The starting design was a 77-residue minibinder that laid a helix and several strands against the β-sheet and neighbouring loops of a SWIM-type domain-containing protein from a Thermoprotei archaeon. All structures and binding effects described here were computed, not measured, and may be mistaken.

Target sequence: MCNLDKAFQKFEECMIKKGKSLSFIKRCRKRLRDVVKVKENMWIVKGRPSLGDWYSAYIVVYIEEKKRYMCSCQSPERAFSGKRRKELCSHVGAVILYNMVHRNEHAY

Starting design: NEIEIELKSGRKAVLYILKDGVSPVGKGSVKDIFRFPRQIQPWREGDEYVAFDFKKDRKKRRFKTLDELVEYLRSLN

Predicted starting complex, target first:
């Protein structure tokens, strides 16, 4: 099994455990080629209208002090709420998959 | 590969030049990073650049060059 197949299998298991659908996982896989790492804790994910996007690009950051990803598609108010965890979007999912493929993993 | 931009308000941003487009990112805190891409979305169409303003007038603008796009972005609040 090549490194890419191992990464996809690990990602699928992780996402199913978090209650994500197979269609969500498929969308994340489709976005993989659109992920670009621009800084240590920052990625840009190209927007795709066929995947429901209305922005041309989405910014994903990893916040070390919170050990969480955030995406520019998410409300800042909800991101800073102490009472709710941010729902995982397919842009963040794609970045998580990207990191598994390139062995740049962070805790989710 | 990146162009630093200071807006009229004094806010700072970076425009990342990617192989098939451009992407705006604010500078500073997480709030600042997300503020710029939520305000304005530039992208590439062929040899031209396009920007759509989500917050002010919701108008699509076209620019023949990257320099014209950057000058426009610098004119924003």
């Amino acid at each position: 099994m090549c490194n890419l197949d191992k990464a996809f299998q690990k990602f699928e298991e992780c996402m199913i455990k978090k209650g994500k659908s197979l269609s969500f996982i498929k969308r994340c896989r489709k976005r993989l080629r659109d992920v670009v790492k621009v800084k240590e804790n920052m990625w840009i994910v190209k927007g795709r209208p066929s995947l429901g996007d209305w922005y041309s690009a989405y910014i994903v950051v990893y916040i070390e002090e919170k050990k969480r990803y955030m995406c520019s598609c998410q409300s800042p108010e909800r991101a800073f709420s102490g009472k709710r965890r941010k729902e995982l979007c397919s842009h963040v999912g794609a970045v998580i998959l990207y990191n598994m493929v390139h062995r740049n993993e962070h805790a989710y | 590969n990146e162009i630093e931009i200071e807006l009229k308000s004094g806010r700072k941003a970076v425009l990342y030049i990617l192989k098939d487009g451009v992407s705006p990112v604010g500078k500073g805190s997480v709030k600042d990073i997300f503020r710029f891409p939520r305000q304005i979305q530039p992208w590439r169409e062929g040899d031209e650049y396009v920007a759509f303003d989500f917050k002010k007038d919701r108008k699509k603008r076209r620019f023949k060059t990257l320099d014209e796009l950057v000058e426009y972005l610098r004119s924003l609040n």

The binder's first helix covered a largely hydrophobic patch, with V30, I33, F34 and P37 resting on a surface formed mainly by the target's M42, I59, V61, I63 and M70. The binder's Y16, S23 and V25 extended this cover toward the target's V38 and I44. The edges were more polar: the binder's R38 hydrogen-bonded to the target backbone at S72 and Q74, and its Q41 and P42 met the target's Y55–A57 segment. Each trial made one or more swaps in the parent sequence, meaning the best design up to that point.

In trial 1, Y16→T + F34→W left the predicted hold on the target far looser than the parent's. The binder's Y16, on its second strand, had lain against the target's V38 and I44, while its F34 had nestled among I59, V61, M70, C71 and S72. The variant found no reliable placement. Threonine may have been too short or tryptophan too bulky, but the two effects could not be separated.

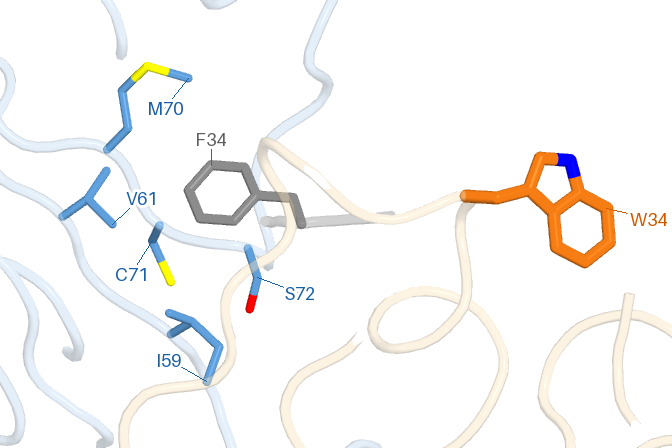
F34→W laid onto the parent's pose beside the target's I59, V61, M70, C71 and S72, with the old side chain gray, the new one orange and target residues blue. These views use one predicted model apiece and draw its polar contacts as dashes; a bond that most other predictions lack is treated as absent in the text.

As a variant of the parent sequence, Y16→W + Q41→Y in trial 2 was predicted to be a much weaker binder. Q41, on the binder's fourth strand, had packed against the target's Y55 and hydrogen-bonded to S56 and the backbone of A57. A rigid ring would struggle to reproduce those bonds, although with position 16 also enlarged and no dependable pose, the cause stayed open.

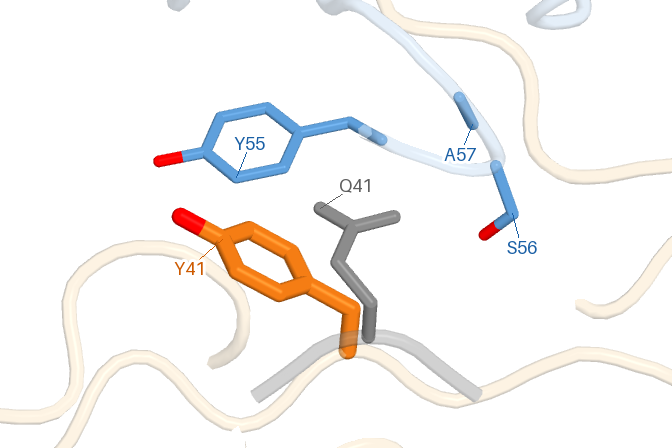
Q41→Y laid onto the parent's pose near the target's Y55, S56 and A57.

The Q41→W + W43→T variant of trial 3, set against the parent, was also a far weaker binder in the model. It put a large ring at the polar position 41 and removed the one that had rested on the target's S56. No convincing complex emerged, and either swap could have been responsible.

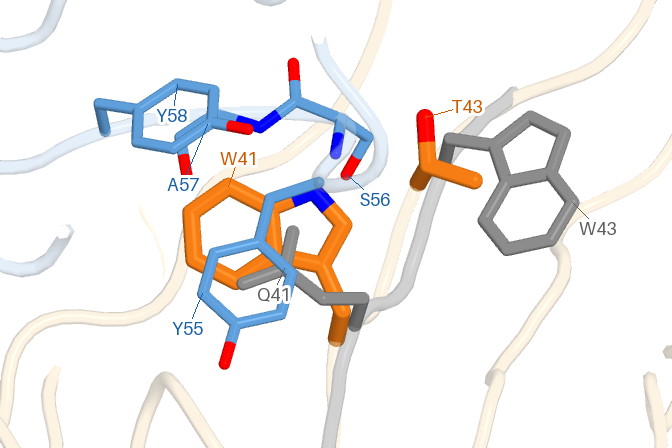
Q41→W and W43→T laid onto the parent's pose along the target's Y55–Y58.

In trial 4, P37→Y + R38→D left the computed hold about as it was. On the binder's helix, proline had touched only the target's I59, whereas tyrosine spread across Y55, A57, Y58, I59 and S72 and hydrogen-bonded to the A57 backbone. Aspartate gave up arginine's contacts with the target's S72, Q74 and P76 for a bond to S75, and the binder's Q41 lost its bond to the S56 backbone. Gains and losses may have cancelled, and the parent was kept.

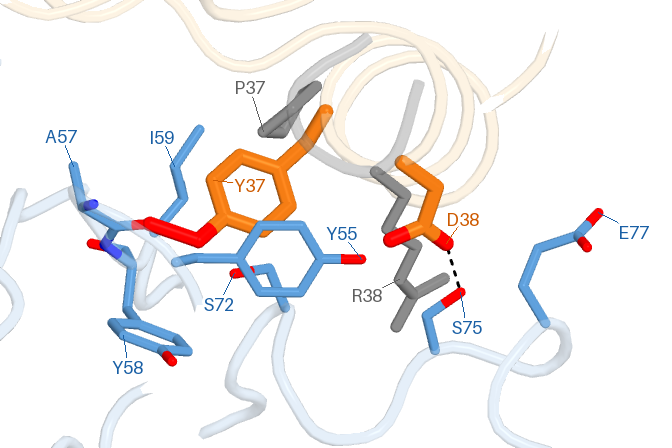
P37→Y and R38→D among the target's Y55, A57–I59, S72, S75 and E77.

Q41→Y alone, in trial 5, gave a much weaker predicted binder than the parent, again without a settled pose. This swap was therefore enough to account for trial 2, leaving the effect of Y16→W unknown. I would infer that the site beside the target's S56 and A57 could not take an aromatic ring while keeping its hydrogen bonds.

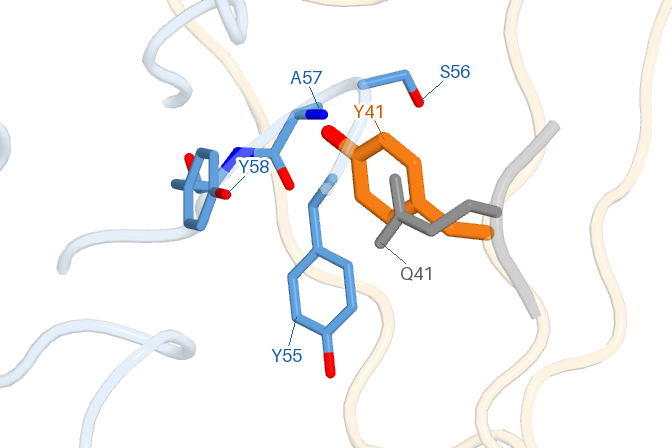
Q41→Y laid onto the parent's pose beside the target's Y55–Y58.

The Q41→D variant of trial 6 was predicted to bind far more strongly than the parent. Aspartate kept the packing on the target's Y55 and the hydrogen bonds to both the side chain and backbone of S56, dropped the bond to A57, and now packed on S56 too. A short carboxylate is well suited to accepting bonds from a serine hydroxyl and a backbone amide, and it has less flexibility to lose than glutamine. That may explain a gain larger than the contact changes alone suggested. This variant became the parent sequence.

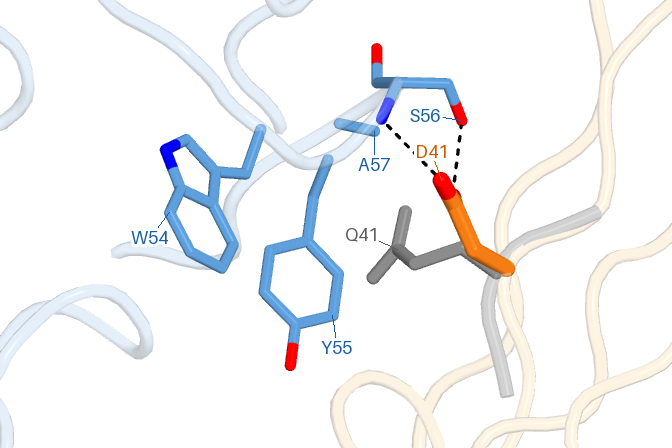
Q41→D beside the target's W54, Y55, S56 and A57.

In trial 7, D20→N + R38→Q left the modelled grip essentially unchanged. In a binder loop, D20 had formed a salt bridge with the target's K46, which neutral asparagine reduced to simple packing. Glutamine at 38 preserved the bonds to the target's S72 and Q74 backbone, and its own backbone bonded to Y55. Neither swap was carried forward.

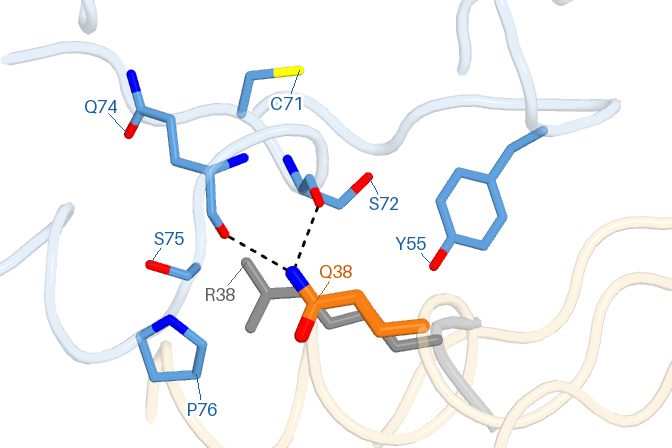
R38→Q near the target's Y55, C71, S72 and Q74–P76.

Relative to the parent, D41→Q + P42→V in trial 8 made a much weaker binder by prediction. The restored glutamine contacted the target's Y55 and A57 but not S56, and valine lost the backbone bond that proline had made to S56. The binder shifted, pulling its V25 off the target's M42 and its V30 off V61, and breaking R38's bond to S72. Undoing the aspartate probably cost a good deal, though losing proline's backbone constraint may have contributed.

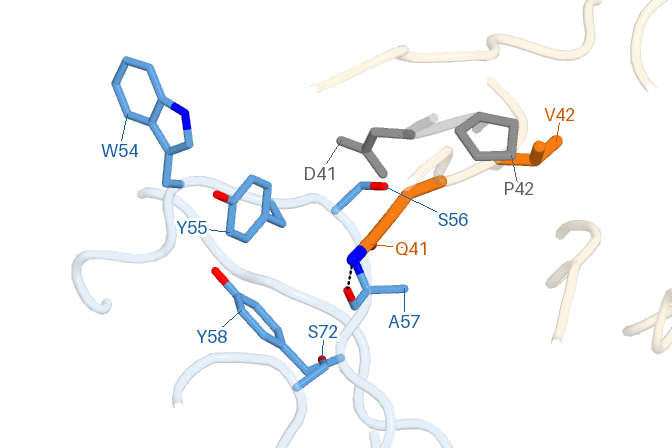
D41→Q and P42→V near the target's W54–Y58 and S72.

The W43→R variant of trial 9 was computed to bind more weakly than the parent. Tryptophan, on the binder's fourth strand, had only grazed the target's S56, and arginine actually packed against it, so the contacts did not explain the loss. Perhaps the ring supported the binder's own sheet, or a positive charge was unwelcome near D41.

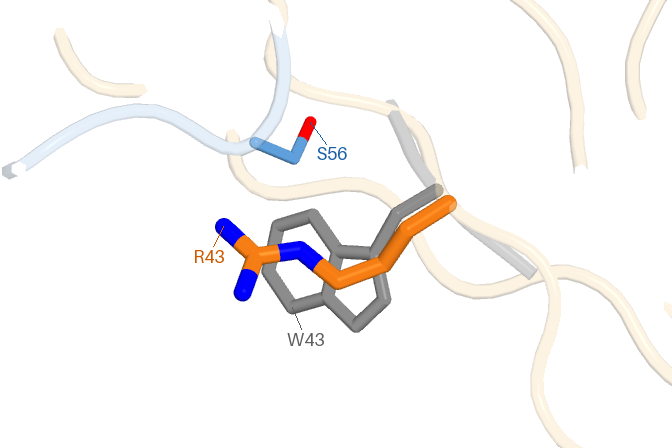
W43→R beside the target's S56.

In trial 10, Y16→Q + F34→I loosened the predicted hold greatly, and the binder no longer docked in a trustworthy way. Both aromatic contacts were replaced at once, by a polar amide facing the target's V38 and I44 and a smaller, β-branched residue facing the patch around I59 and M70. Either could plausibly have left hydrophobic surface poorly covered.

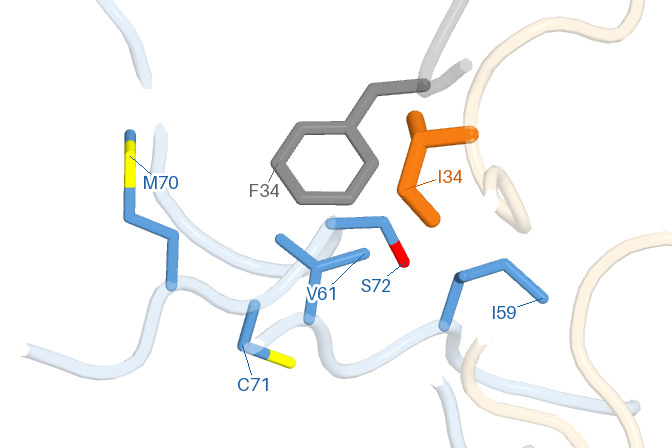
F34→I laid onto the parent's pose among the target's I59, V61 and M70–S72.

S23→G + F34→L, in trial 11, was expected to be a far weaker binder than the parent. Glycine lost serine's contact with the target's I44. Leucine still reached V61 and M70–S72, and its backbone bonded to S75, but it missed I59. The binder slid, its V25 leaving the target's M42 and I59 and its V30 leaving M70, and new packing by its Y16 and P24 did not compensate. Leucine may have underfilled the pocket, or glycine may have loosened the third strand.

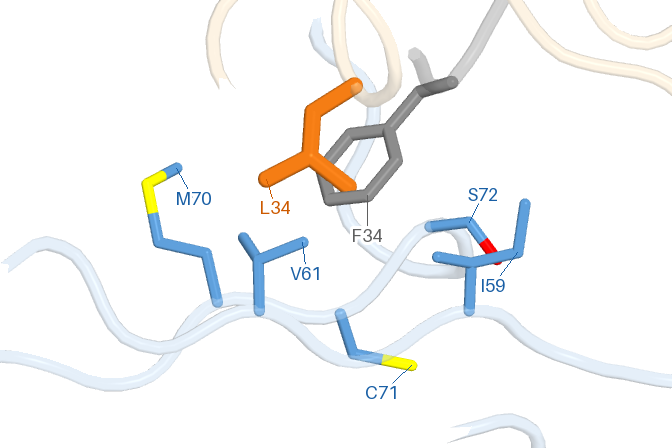
F34→L among the target's I59, V61 and M70–S72.

The S23→A variant of trial 12 was roughly equivalent to the parent in predicted binding. Alanine packed on the target's I44 as serine had, so the hydroxyl seemed dispensable. The binder's R35 and Q39 picked up the target's E77, while its P37 left I59 and its R38 lost the bonds to S72 and Q74. The parent stayed.

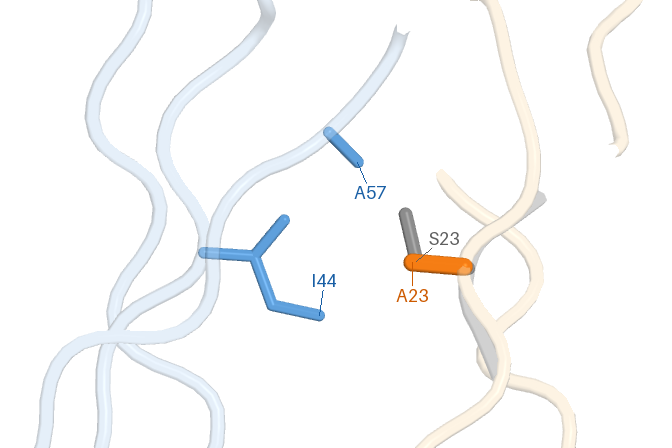
S23→A beside the target's I44 and A57.

In trial 13, R38→Q alone left the computed hold much as it was, and was not kept. Glutamine retained the bond to the target's S72 backbone and exchanged the one to Q74 for one to S75. This edge appeared content with a hydrogen-bonding side chain, charged or not.

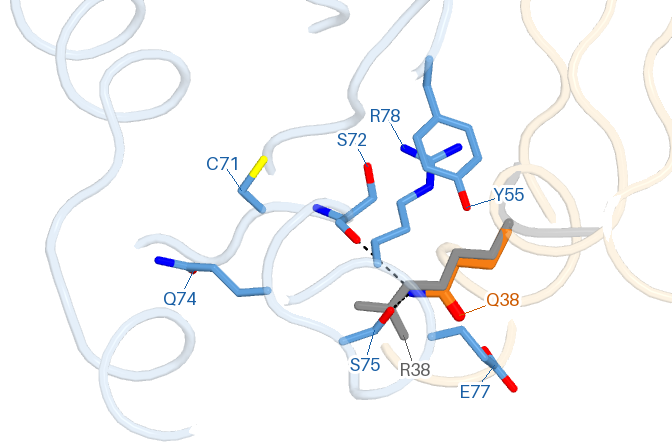
R38→Q near the target's Y55, C71, S72, Q74, S75, E77 and R78.

As a variant of the parent, S23→A + K31→R in trial 14 was a stronger predicted binder. Alanine again rested on the target's I44. On the binder's helix, lysine had made no lasting contact, but arginine packed on the target's F80, as its flat guanidinium group is well suited to do. The binder's P42 lost its backbone bond to S56. Since S23→A alone had been neutral, arginine was the likely source of the gain, though it may have needed the alanine. Both swaps entered the parent sequence.

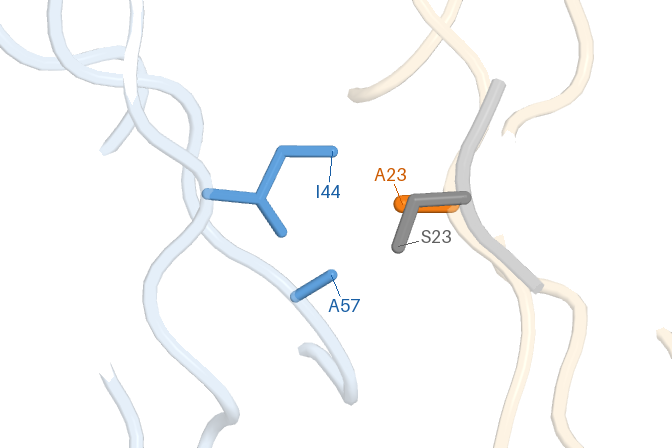
S23→A next to the target's I44 and A57.

The D20→N variant of trial 15 bound more weakly than this new parent in the model. Both side chains merely brushed the target's K46. Further off, the binder's R38 moved from the target's S72 and Q74 to E77, and its P37 and P42 gained backbone bonds to R78 and S56. Lost attraction to K46 might have mattered, but the same swap had been tolerated alongside R38→Q in trial 7, so any preference for the charge seemed to depend on context.

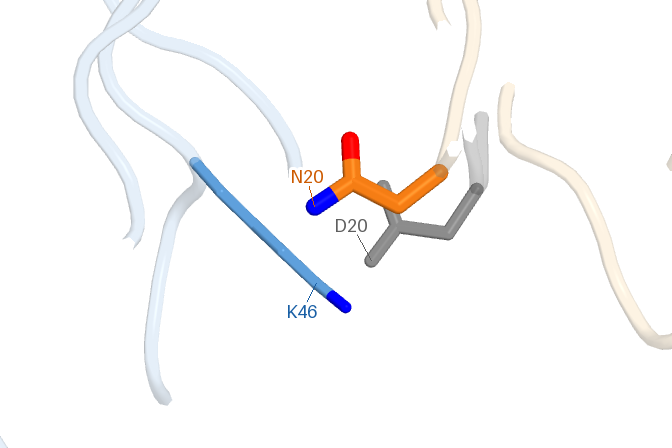
D20→N near the target's K46.

In trial 16, W43→R + F54→Y left the predicted hold looser than the parent's. Arginine again packed on the target's S56, and tyrosine, in a binder loop, added the target's W54 to the existing Y55 contact. The binder's P42 regained its bond to S56, but its D41 and R38 lost packing on S56 and S72 respectively. The added aromatic contact did not rescue a variant carrying a swap that had already fared poorly.

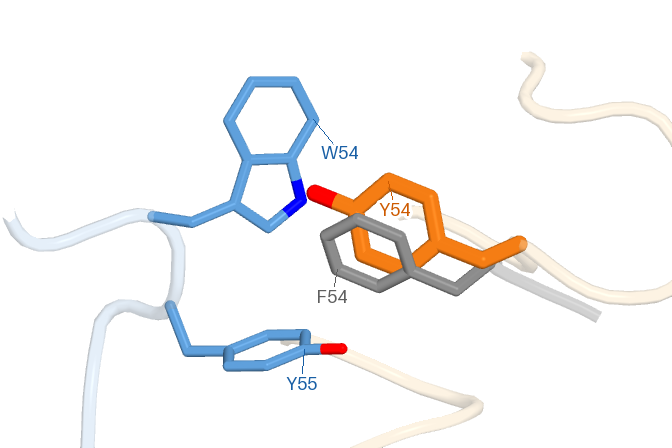
F54→Y beside the target's W54 and Y55.

W43→R alone, in trial 17, was likewise a weaker predicted binder than the parent. Arginine packed on the target's S56 and bonded to the W54 backbone, while the binder's R38 abandoned S72 and Q74 for a salt bridge with E77. The arginine swap thus sufficed to explain trial 16, and its extra contacts had brought no benefit in either parent.

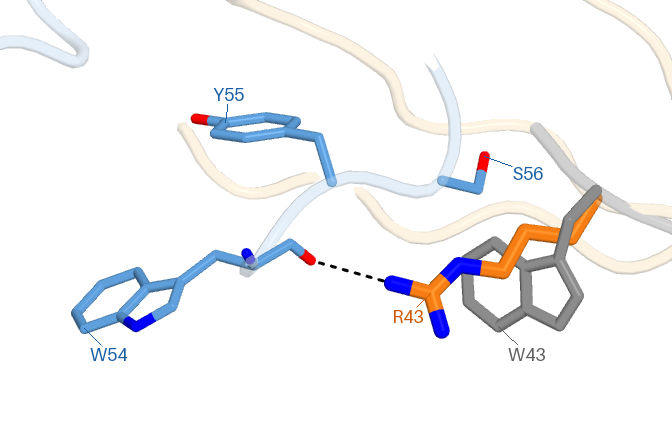
W43→R beside the target's W54, Y55 and S56.

The Y16→F + F34→Y variant of trial 18 was predicted to bind far more weakly than the parent, with no credible docked arrangement. The swaps only removed a hydroxyl from the ring facing the target's V38 and I44 and added one to the ring facing I59, V61 and M70. Burying a hydroxyl in that greasy pocket seemed the likelier problem, but neither swap was tested alone.

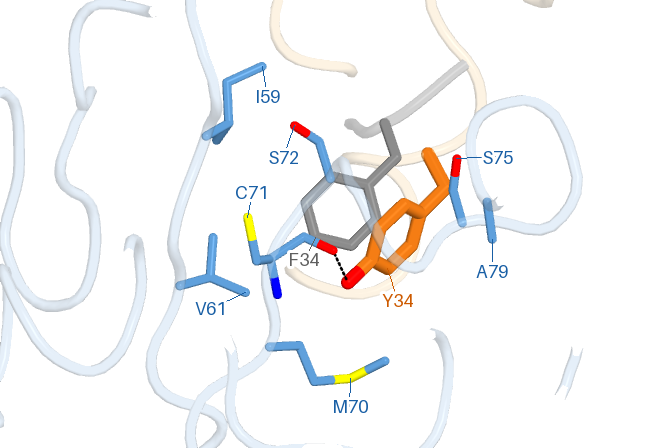
F34→Y laid onto the parent's pose among the target's I59, V61, M70–S72, S75 and A79.

The best design overall came from trial 14 and carried S23→A + K31→R + Q41→D. It had a confidently modelled interface and was predicted to bind far better than the start.

Final design: NEIEIELKSGRKAVLYILKDGVAPVGKGSVRDIFRFPRQIDPWREGDEYVAFDFKKDRKKRRFKTLDELVEYLRSLN

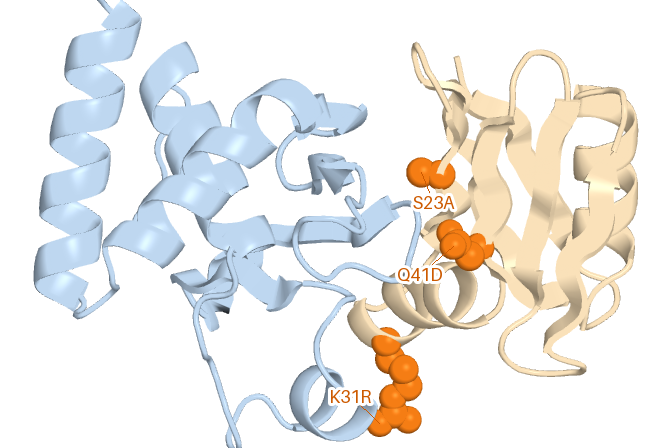
The final complex, with the target pale blue, the binder pale orange and the side chains that differ from the start as orange spheres.

Taken together, the predictions favored a hydrophobic centre with a compact polar anchor beside it. At the centre, the binder's F34, flanked by V25, V30, I33 and P37, covered the target's M42, I59, V61, I63 and M70, while its Y16, L18 and A23 covered I44, with Y16 also reaching V38. Every variant that altered Y16 or F34 fared far worse, so both are best kept, although neither was changed alone. The clearest preference was for aspartate at binder position 41, hydrogen-bonded to the target's S56, with arginine at 31 against the target's F80 a probable further gain. Binder position 23 accepted serine or alanine, and 38 accepted arginine or glutamine. The predictions argued against aromatic bulk at 41, against arginine in place of W43 and, less firmly, against neutralizing D20 or replacing P42.